Reading an antibody interface with a bacterial toxin

The target is a toxin from the Terrabacteria group, or possibly one domain of it: MPFGDVVVDPRVSKRHPDVSEHSVHVAWSNVVRFMPREGTDPLRYVAVGYDERGRLLEMVAVLDESDRWHVFHAMKATPKVLHELMLL

The starting binder is an antibody Fv: VH: QVQLVQSGAEVKKPGASVKVSCKASGYTFTDLAINWVRQAPGQGLEWMGEIFIKPNVKYYDEKFQGRVTMTRDTSISTAYMELSRLRSDDTAVYYCARGDEEDDIYPAYWGQGTTVTVSS VL: DIQMTQSPSFLSASVGDRVTITCRASQSISTALAWYQQKPEKAPKRLIYKASTLSSGVPSRFSGSGSGTEFTLTISSLQPEDFATYYCQQLYSDLSTFGQGTKLEIK

Here is the predicted structure of the unmutated complex.
Amino acid sequence: MPFGDVVVDPRVSKRHPDVSEHSVHVAWSNVVRFMPREGTDPLRYVAVGYDERGRLLEMVAVLDESDRWHVFHAMKATPKVLHELMLL
Amino acid sequence: QVQLVQSGAEVKKPGASVKVSCKASGYTFTDLAINWVRQAPGQGLEWMGEIFIKPNVKYYDEKFQGRVTMTRDTSISTAYMELSRLRSDDTAVYYCARGDEEDDIYPAYWGQGTTVTVSS
Amino acid sequence: DIQMTQSPSFLSASVGDRVTITCRASQSISTALAWYQQKPEKAPKRLIYKASTLSSGVPSRFSGSGSGTEFTLTISSLQPEDFATYYCQQLYSDLSTFGQGTKLEIK
Repeated sequence: MPFGDVVVDPRVSKRHPDVSEHSVHVAWSNVVRFMPREGTDPLRYVAVGYDERGRLLEMVAVLDESDRWHVFHAMKATPKVLHELMLL
Repeated sequence: QVQLVQSGAEVKKPGASVKVSCKASGYTFTDLAINWVRQAPGQGLEWMGEIFIKPNVKYYDEKFQGRVTMTRDTSISTAYMELSRLRSDDTAVYYCARGDEEDDIYPAYWGQGTTVTVSS
Repeated sequence: DIQMTQSPSFLSASVGDRVTITCRASQSISTALAWYQQKPEKAPKRLIYKASTLSSGVPSRFSGSGSGTEFTLTISSLQPEDFATYYCQQLYSDLSTFGQGTKLEIK
């Protein structure tokens, strides 16, 4: 589980109205797998975790200048991300 | 009032690069993303990519992967789009755009456009 | 990538007509869709966002509807200033796409 404060970008719920800021906070606290996405700048981290409704969410974040996790993408986990995280 | 002011028209040869600037004013530059959209003569709108200013995260359409770089300089509230290895079908008007106070993901404020002509 | 297909590509109509333009997504985009009007040599103007929400300052004769994969833009009584090209755009994906456009011409 990645430690530290989490900032959820407000654009997440605007693109995916069924994924709230609360859902992302819960899913981040229940992370199943967390890995860096090599070659990205800034370095992106991909994670999956279960939200308050039991959905598996995929999330992408960067560490901001205050060492907070800035989550700028979240949605129901896709097969592509699950393969990336070696869960399929 | 919100303004996006773009750099002037450019004429380039095939194989060259072009860097278009987009200077923002009238809002806090780091709060919103900048989209880049182009339009070839007589053609439709083509989304090129988006830069989230604060986290400095970029998304590029696959058509432009490897040729496009989107950057920003927060000290002068300016976003940049650079397109390399130009070819004649890159001739287009290039726009920067952002959302507005009603919704920040749907482009509403547009720059005036920058005409890039690639002549061989 | 999510593909957006507009129909028709060209539409000829008279002032006063009711006009409907459709946009179909290759997969569900929920309501994450905008409509734009563009006149020659001008930047696009946002008409509708979130599929059905009218942008501020846009005349009420414009309306949008739909969710999922099928969306429509309706102009209830066409005015002379409405002859333009119309585009839809999906914002559901981090990789956004536009429809190919619908040119609306005077009959």

Binder residues are marked heavy or light and numbered sequentially along each chain; unmarked residues are the toxin's. Every structure and outcome here is computed, and none is measured in a lab.

The site has a basic helical stretch carrying R11, K14 and R15, followed by H16 and P17 in a loop. Strands present V62, H70, F72 and H73, and another loop supplies D41, P42 and R44. Each mutant is compared with the baseline, the best design so far.

Q: Does swapping K to T at heavy position 58 enhance predicted affinity?

A: No, it is comparable, and lysine stays. This CDR-H2 residue keeps its backbone hydrogen bond to R44, a contact that plausibly depends little on the side chain.

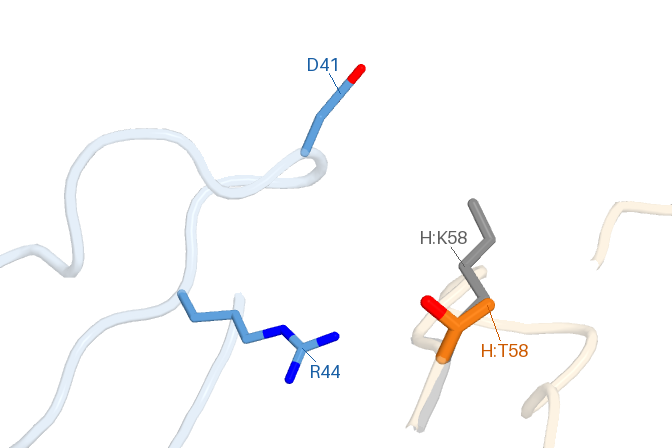
K to T at heavy position 58, with the old side chain gray, the new one orange, and toxin residues D41 and R44 blue. These views use one predicted model apiece and draw its polar contacts as dashes; the text counts only contacts that most of the models share.

Q: Do K to Q at heavy position 58 and D to T at light position 94 do anything to binding?

A: Yes, they weaken predicted binding, and the mutant cannot be placed reliably. In the baseline, heavy K58 bonds to R44, while light D94, in CDR-L3, forms a salt bridge with R15 and both hydrogen-bonds to and rests against H73. The lost charge is a suspect, though neither swap is isolated.

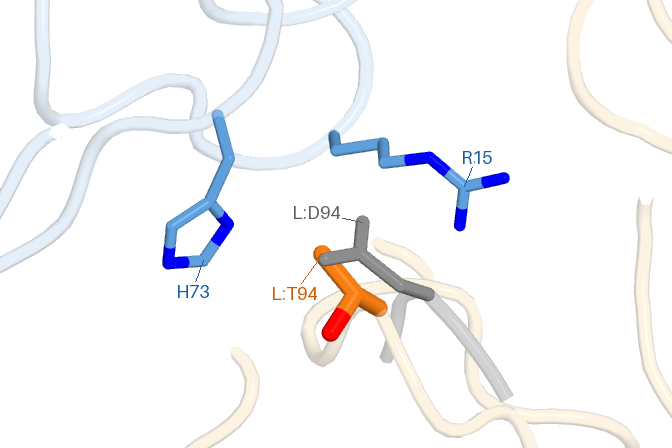
D to T at light position 94, with R15 and H73.

Q: Does a mutant with L to D at light position 91 and Y to T at light position 92 outperform the baseline?

A: No, it is predicted to underperform badly. These CDR-L3 residues originally make backbone hydrogen bonds to R15 and H16 respectively, with the tyrosine also lying against H16. Without a trustworthy mutant structure, the cause stays open.

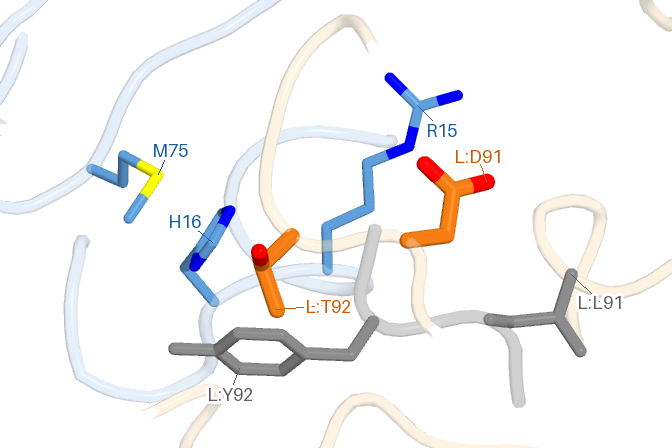
L to D at light position 91 and Y to T at 92, with R15, H16 and M75.

Q: Judge V to Y at heavy position 57 with I to Q at heavy position 105: does binding drop?

A: Yes, predicted binding drops steeply, and the pose becomes uncertain. The valine touches F72, and the CDR-H3 isoleucine lies along R11, K14 and R15. Added bulk at one or polarity at the other could spoil the fit.

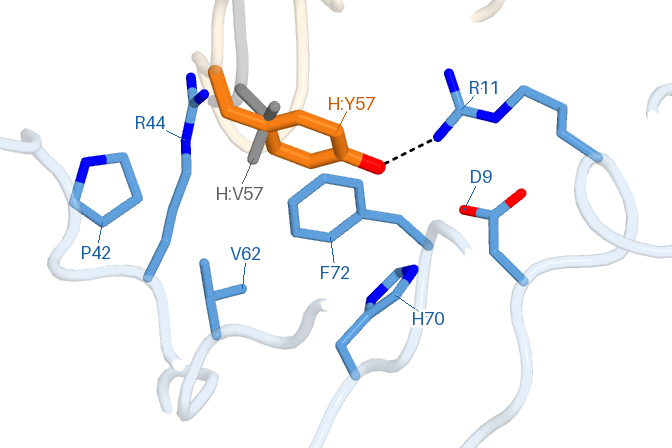
V to Y at heavy position 57, with P42, R44, V62 and F72 among the residues shown.

Q: If built, would a mutant with N to G at heavy position 56 beat the baseline?

A: Probably not; they are predicted to be even. Either residue only grazes D41 and P42, so there seems little to gain or lose.

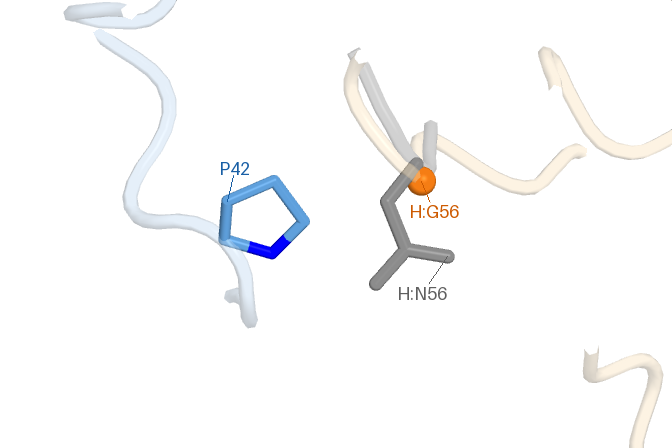
N to G at heavy position 56, with P42.

Q: Does D to F at light position 94 enhance affinity?

A: No, predicted affinity is diminished, and no dependable pose emerges. Phenylalanine can supply neither the salt bridge to R15 nor the side-chain hydrogen bond to H73, which likely explains the loss.

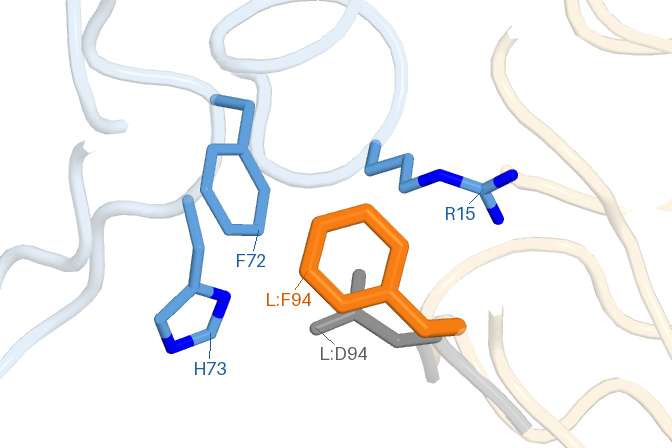
D to F at light position 94, with R15, F72 and H73.

Q: Does Y to F at light position 92 affect binding at all?

A: Not really; the prediction is neutral, and tyrosine stays. The backbone bond and packing with H16 both survive, suggesting that the hydroxyl is dispensable here.

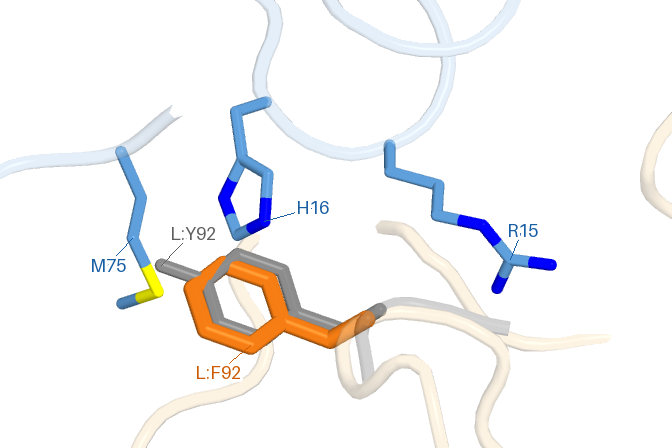
Y to F at light position 92, with R15, H16 and M75.

Q: Does pairing L to E at heavy position 32 with D to T at light position 94 outperform the baseline?

A: No, it is predicted to fall far behind, with no reliable structure. The CDR-H1 leucine only brushes R11, while light D94 engages R15 and H73. Both mutants with this threonine lose ground, but each carries a second swap.

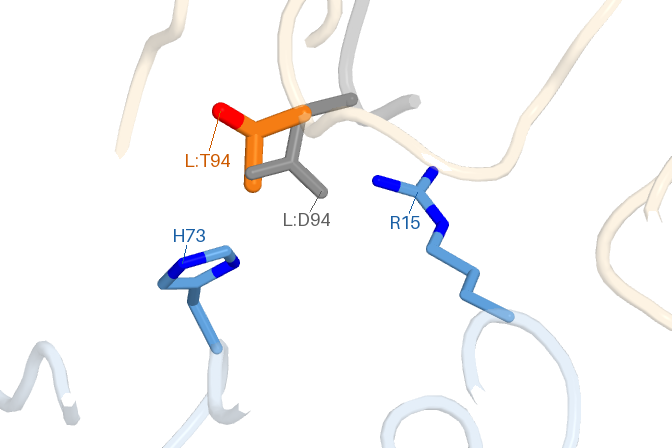
D to T at light position 94, with R15 and H73.

Q: Consider F to I at heavy position 52: does binding drop?

A: No, predicted binding climbs sharply, and this becomes the baseline. Isoleucine contacts R11 and F72 just as the ring does. Elsewhere, heavy P55 reaches V62 and heavy E102 gains a backbone hydrogen bond to K14, while heavy D104 stops packing against K14 and sits near the like-charged D9. Perhaps the smaller side chain lets the loops settle better.

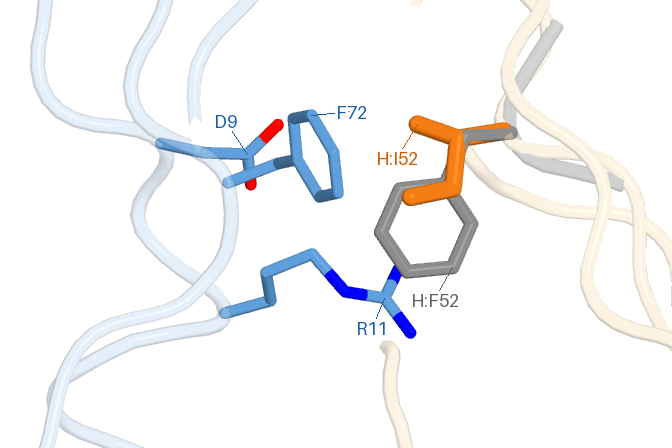
F to I at heavy position 52, with D9, R11 and F72.

Q: Would Y to L at heavy position 106 with Y to S at light position 92 beat this baseline?

A: Probably not; it is expected to fall far short. Heavy 106 loses its faint touch on K14, and the serine gives up H16, only skimming R15. Light L91 gains packing with R15 as heavy I105 loses it, heavy E102 loses its bond to K14, and light K50 approaches that like-charged residue. Either swap could be responsible.

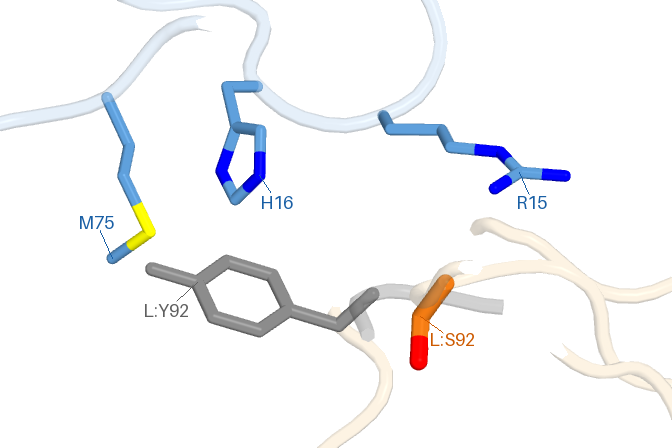
Y to S at light position 92, with R15, H16 and M75.

Q: Is affinity enhanced by D to F at heavy position 104?

A: No, computed affinity is diminished. The aspartate bridges to K14 despite lying near D9; the ring instead rests against P10, R11 and K14. Heavy D103 picks up a K14 salt bridge and heavy K58 bonds to the D41 backbone, so the contacts do not readily explain the decline.

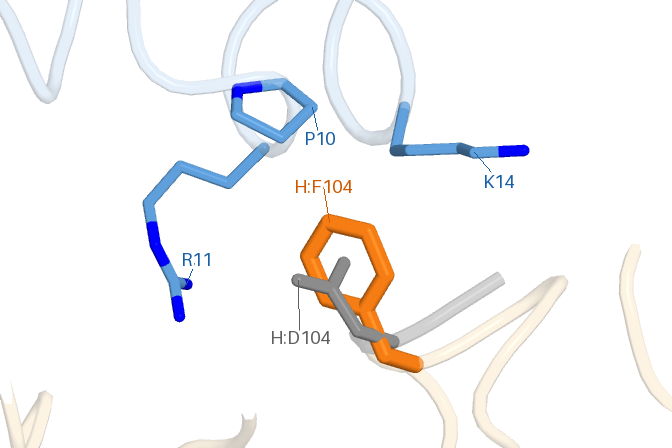
D to F at heavy position 104, with P10, R11 and K14.

Q: Does I to F at heavy position 105 do anything to binding?

A: Yes, it greatly weakens modelled binding. Isoleucine spans R11, K14 and R15, whereas phenylalanine meets only R15. Light Y92 and light S93 lose their backbone bonds to H16 and R15, and heavy P55 leaves V62. The rigid ring may wedge the surfaces apart.

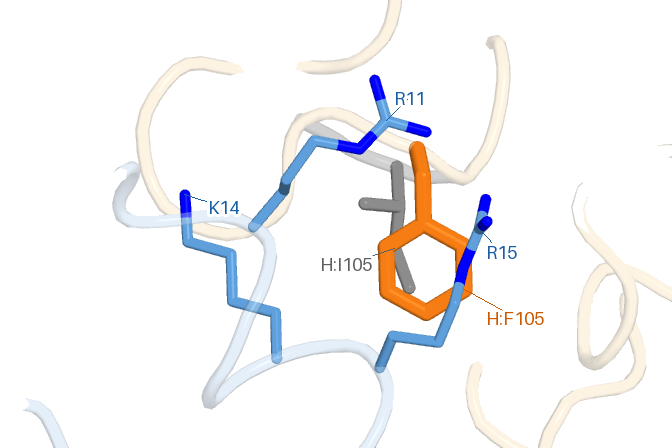
I to F at heavy position 105, with R11, K14 and R15.

Q: Does the mutant with P to I at heavy position 55 outperform the baseline?

A: Yes, it is predicted to, and it becomes the baseline. Isoleucine keeps proline's contacts with V62 and H70 and adds F72. Heavy V57 also reaches P42, and heavy K58 bonds to the D41 backbone. A branched hydrocarbon seems to cover this largely nonpolar patch more fully.

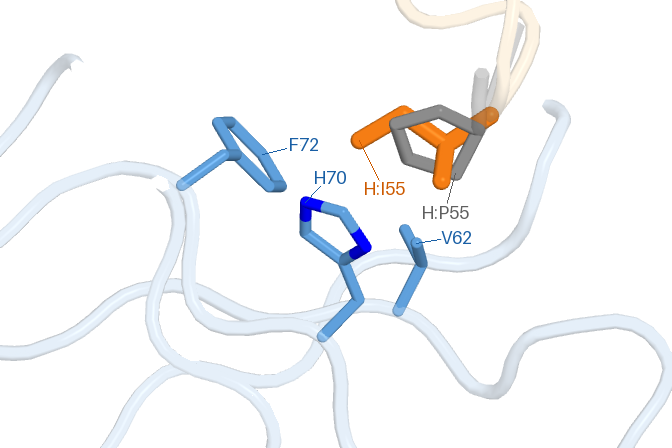
P to I at heavy position 55, with V62, H70 and F72.

Q: Judge E to Y at heavy position 50: does binding drop?

A: Yes, predicted binding drops sharply. This CDR-H2 glutamate now forms salt bridges with R11 and R15, while tyrosine offers only a hydrogen bond to R15. Heavy D104 leaves D9 to pair with R11, and heavy K58 loses D41. A neutral group appears a poor substitute for an acid between arginines.

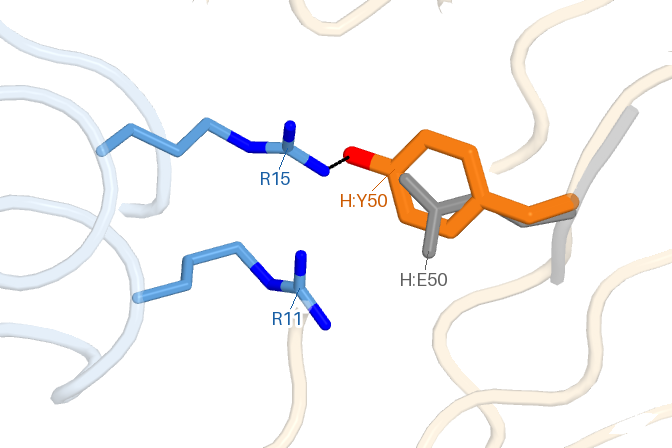
E to Y at heavy position 50, with R11 and R15.

Q: If built, would a mutant with E to D at heavy position 101 beat the baseline?

A: Probably not; the prediction puts them level, and glutamate stays. It scarcely reaches K14, and the shorter aspartate makes no consistent contact, so the position looks peripheral.

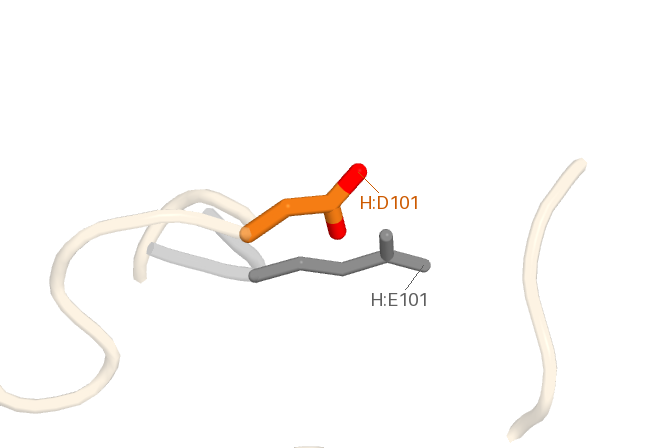
E to D at heavy position 101, with no toxin residue close enough to draw.

Q: Do E to D at heavy position 50 and A to V at light position 32 enhance affinity?

A: Yes, predicted affinity is enhanced, and both swaps enter the baseline. The shorter acid keeps the R15 salt bridge but releases R11. In CDR-L1, where alanine hardly meets R15, valine nestles against R15 and P17. Light D94 also regains packing with H73. The extra packing may help, but neither swap can take the credit alone.

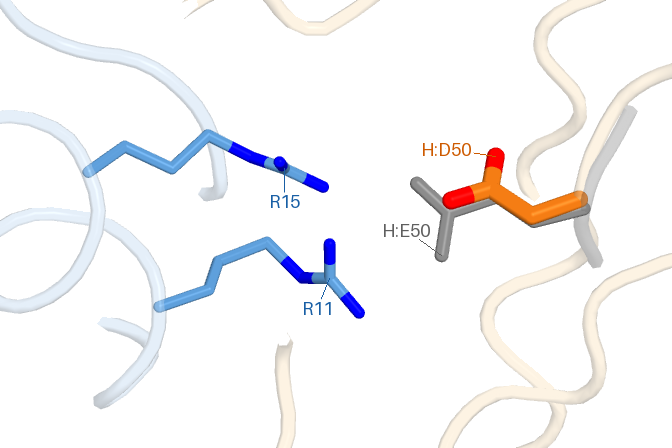
E to D at heavy position 50, with R11 and R15.

Q: Does V to K at light position 32 change binding at all?

A: Yes, it severely weakens predicted binding. Lysine still touches R15 and P17 and adds a hydrogen bond to the K14 backbone, but heavy D50 loses its R15 salt bridge and heavy V57 loses P42. A positive charge beside this basic helix probably unsettles the arrangement.

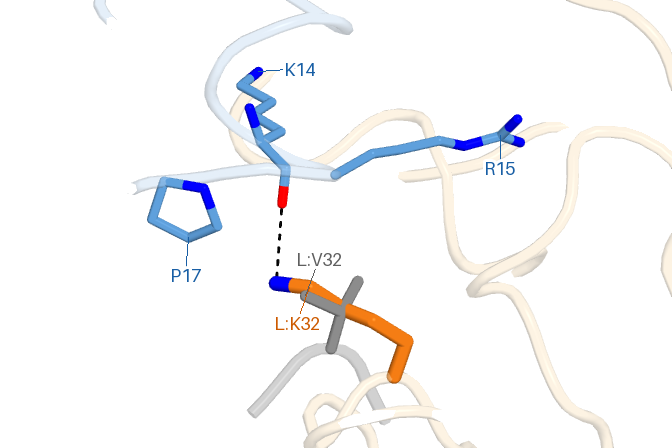
V to K at light position 32, with K14, R15 and P17.

Q: Does V to Y at heavy position 57, on its own, outperform the baseline?

A: No, it is predicted to underperform by a wide margin. Valine fits among P42, V62 and F72. Tyrosine keeps only F72 of these and adds R44, while heavy K58 loses its bonds to D41 and R44. The ring seems too large for the space.

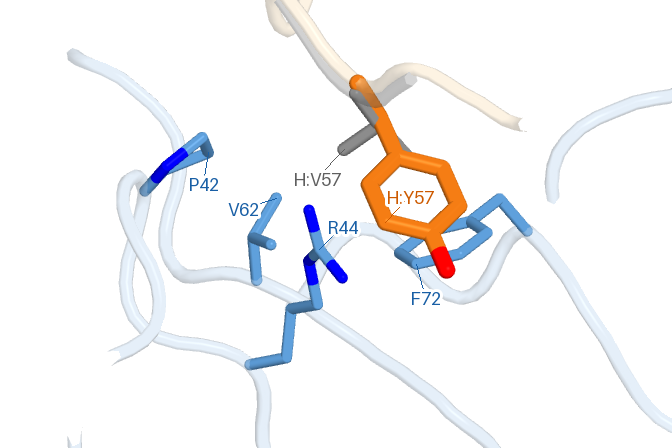
V to Y at heavy position 57, with P42, R44, V62 and F72.

The best design carries heavy D50, I52 and I55 with light V32. It has a confidently modelled interface and is predicted to bind far better than the start: VH: QVQLVQSGAEVKKPGASVKVSCKASGYTFTDLAINWVRQAPGQGLEWMGDIIIKINVKYYDEKFQGRVTMTRDTSISTAYMELSRLRSDDTAVYYCARGDEEDDIYPAYWGQGTTVTVSS VL: DIQMTQSPSFLSASVGDRVTITCRASQSISTVLAWYQQKPEKAPKRLIYKASTLSSGVPSRFSGSGSGTEFTLTISSLQPEDFATYYCQQLYSDLSTFGQGTKLEIK

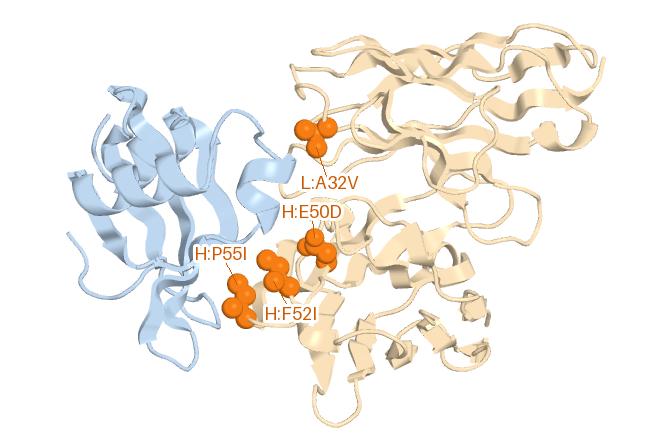
The final complex, with the toxin pale blue, the binder pale orange, and side chains that differ from the start as orange spheres.

Around the toxin's basic helix, the predictions favor acids supported by aliphatic packing. R15 is the hub: heavy D50 and light D94 pair with its charge, light L91 and S93 make backbone bonds to it, and heavy I105 and light V32 lie against it. Heavy E102 and D103 engage K14, and an aromatic ring at light 92, either tyrosine or phenylalanine, covers H16.

Around F72, they favor branched hydrophobic side chains at heavy 52, 55 and 57, alongside heavy Y59. Heavy 56, 58 and 101 tolerate the single swaps tried. The predictions argue against removing the acids at heavy 50 and light 94, putting lysine at light 32, or placing aromatic rings at heavy 52, 57, 104 or 105.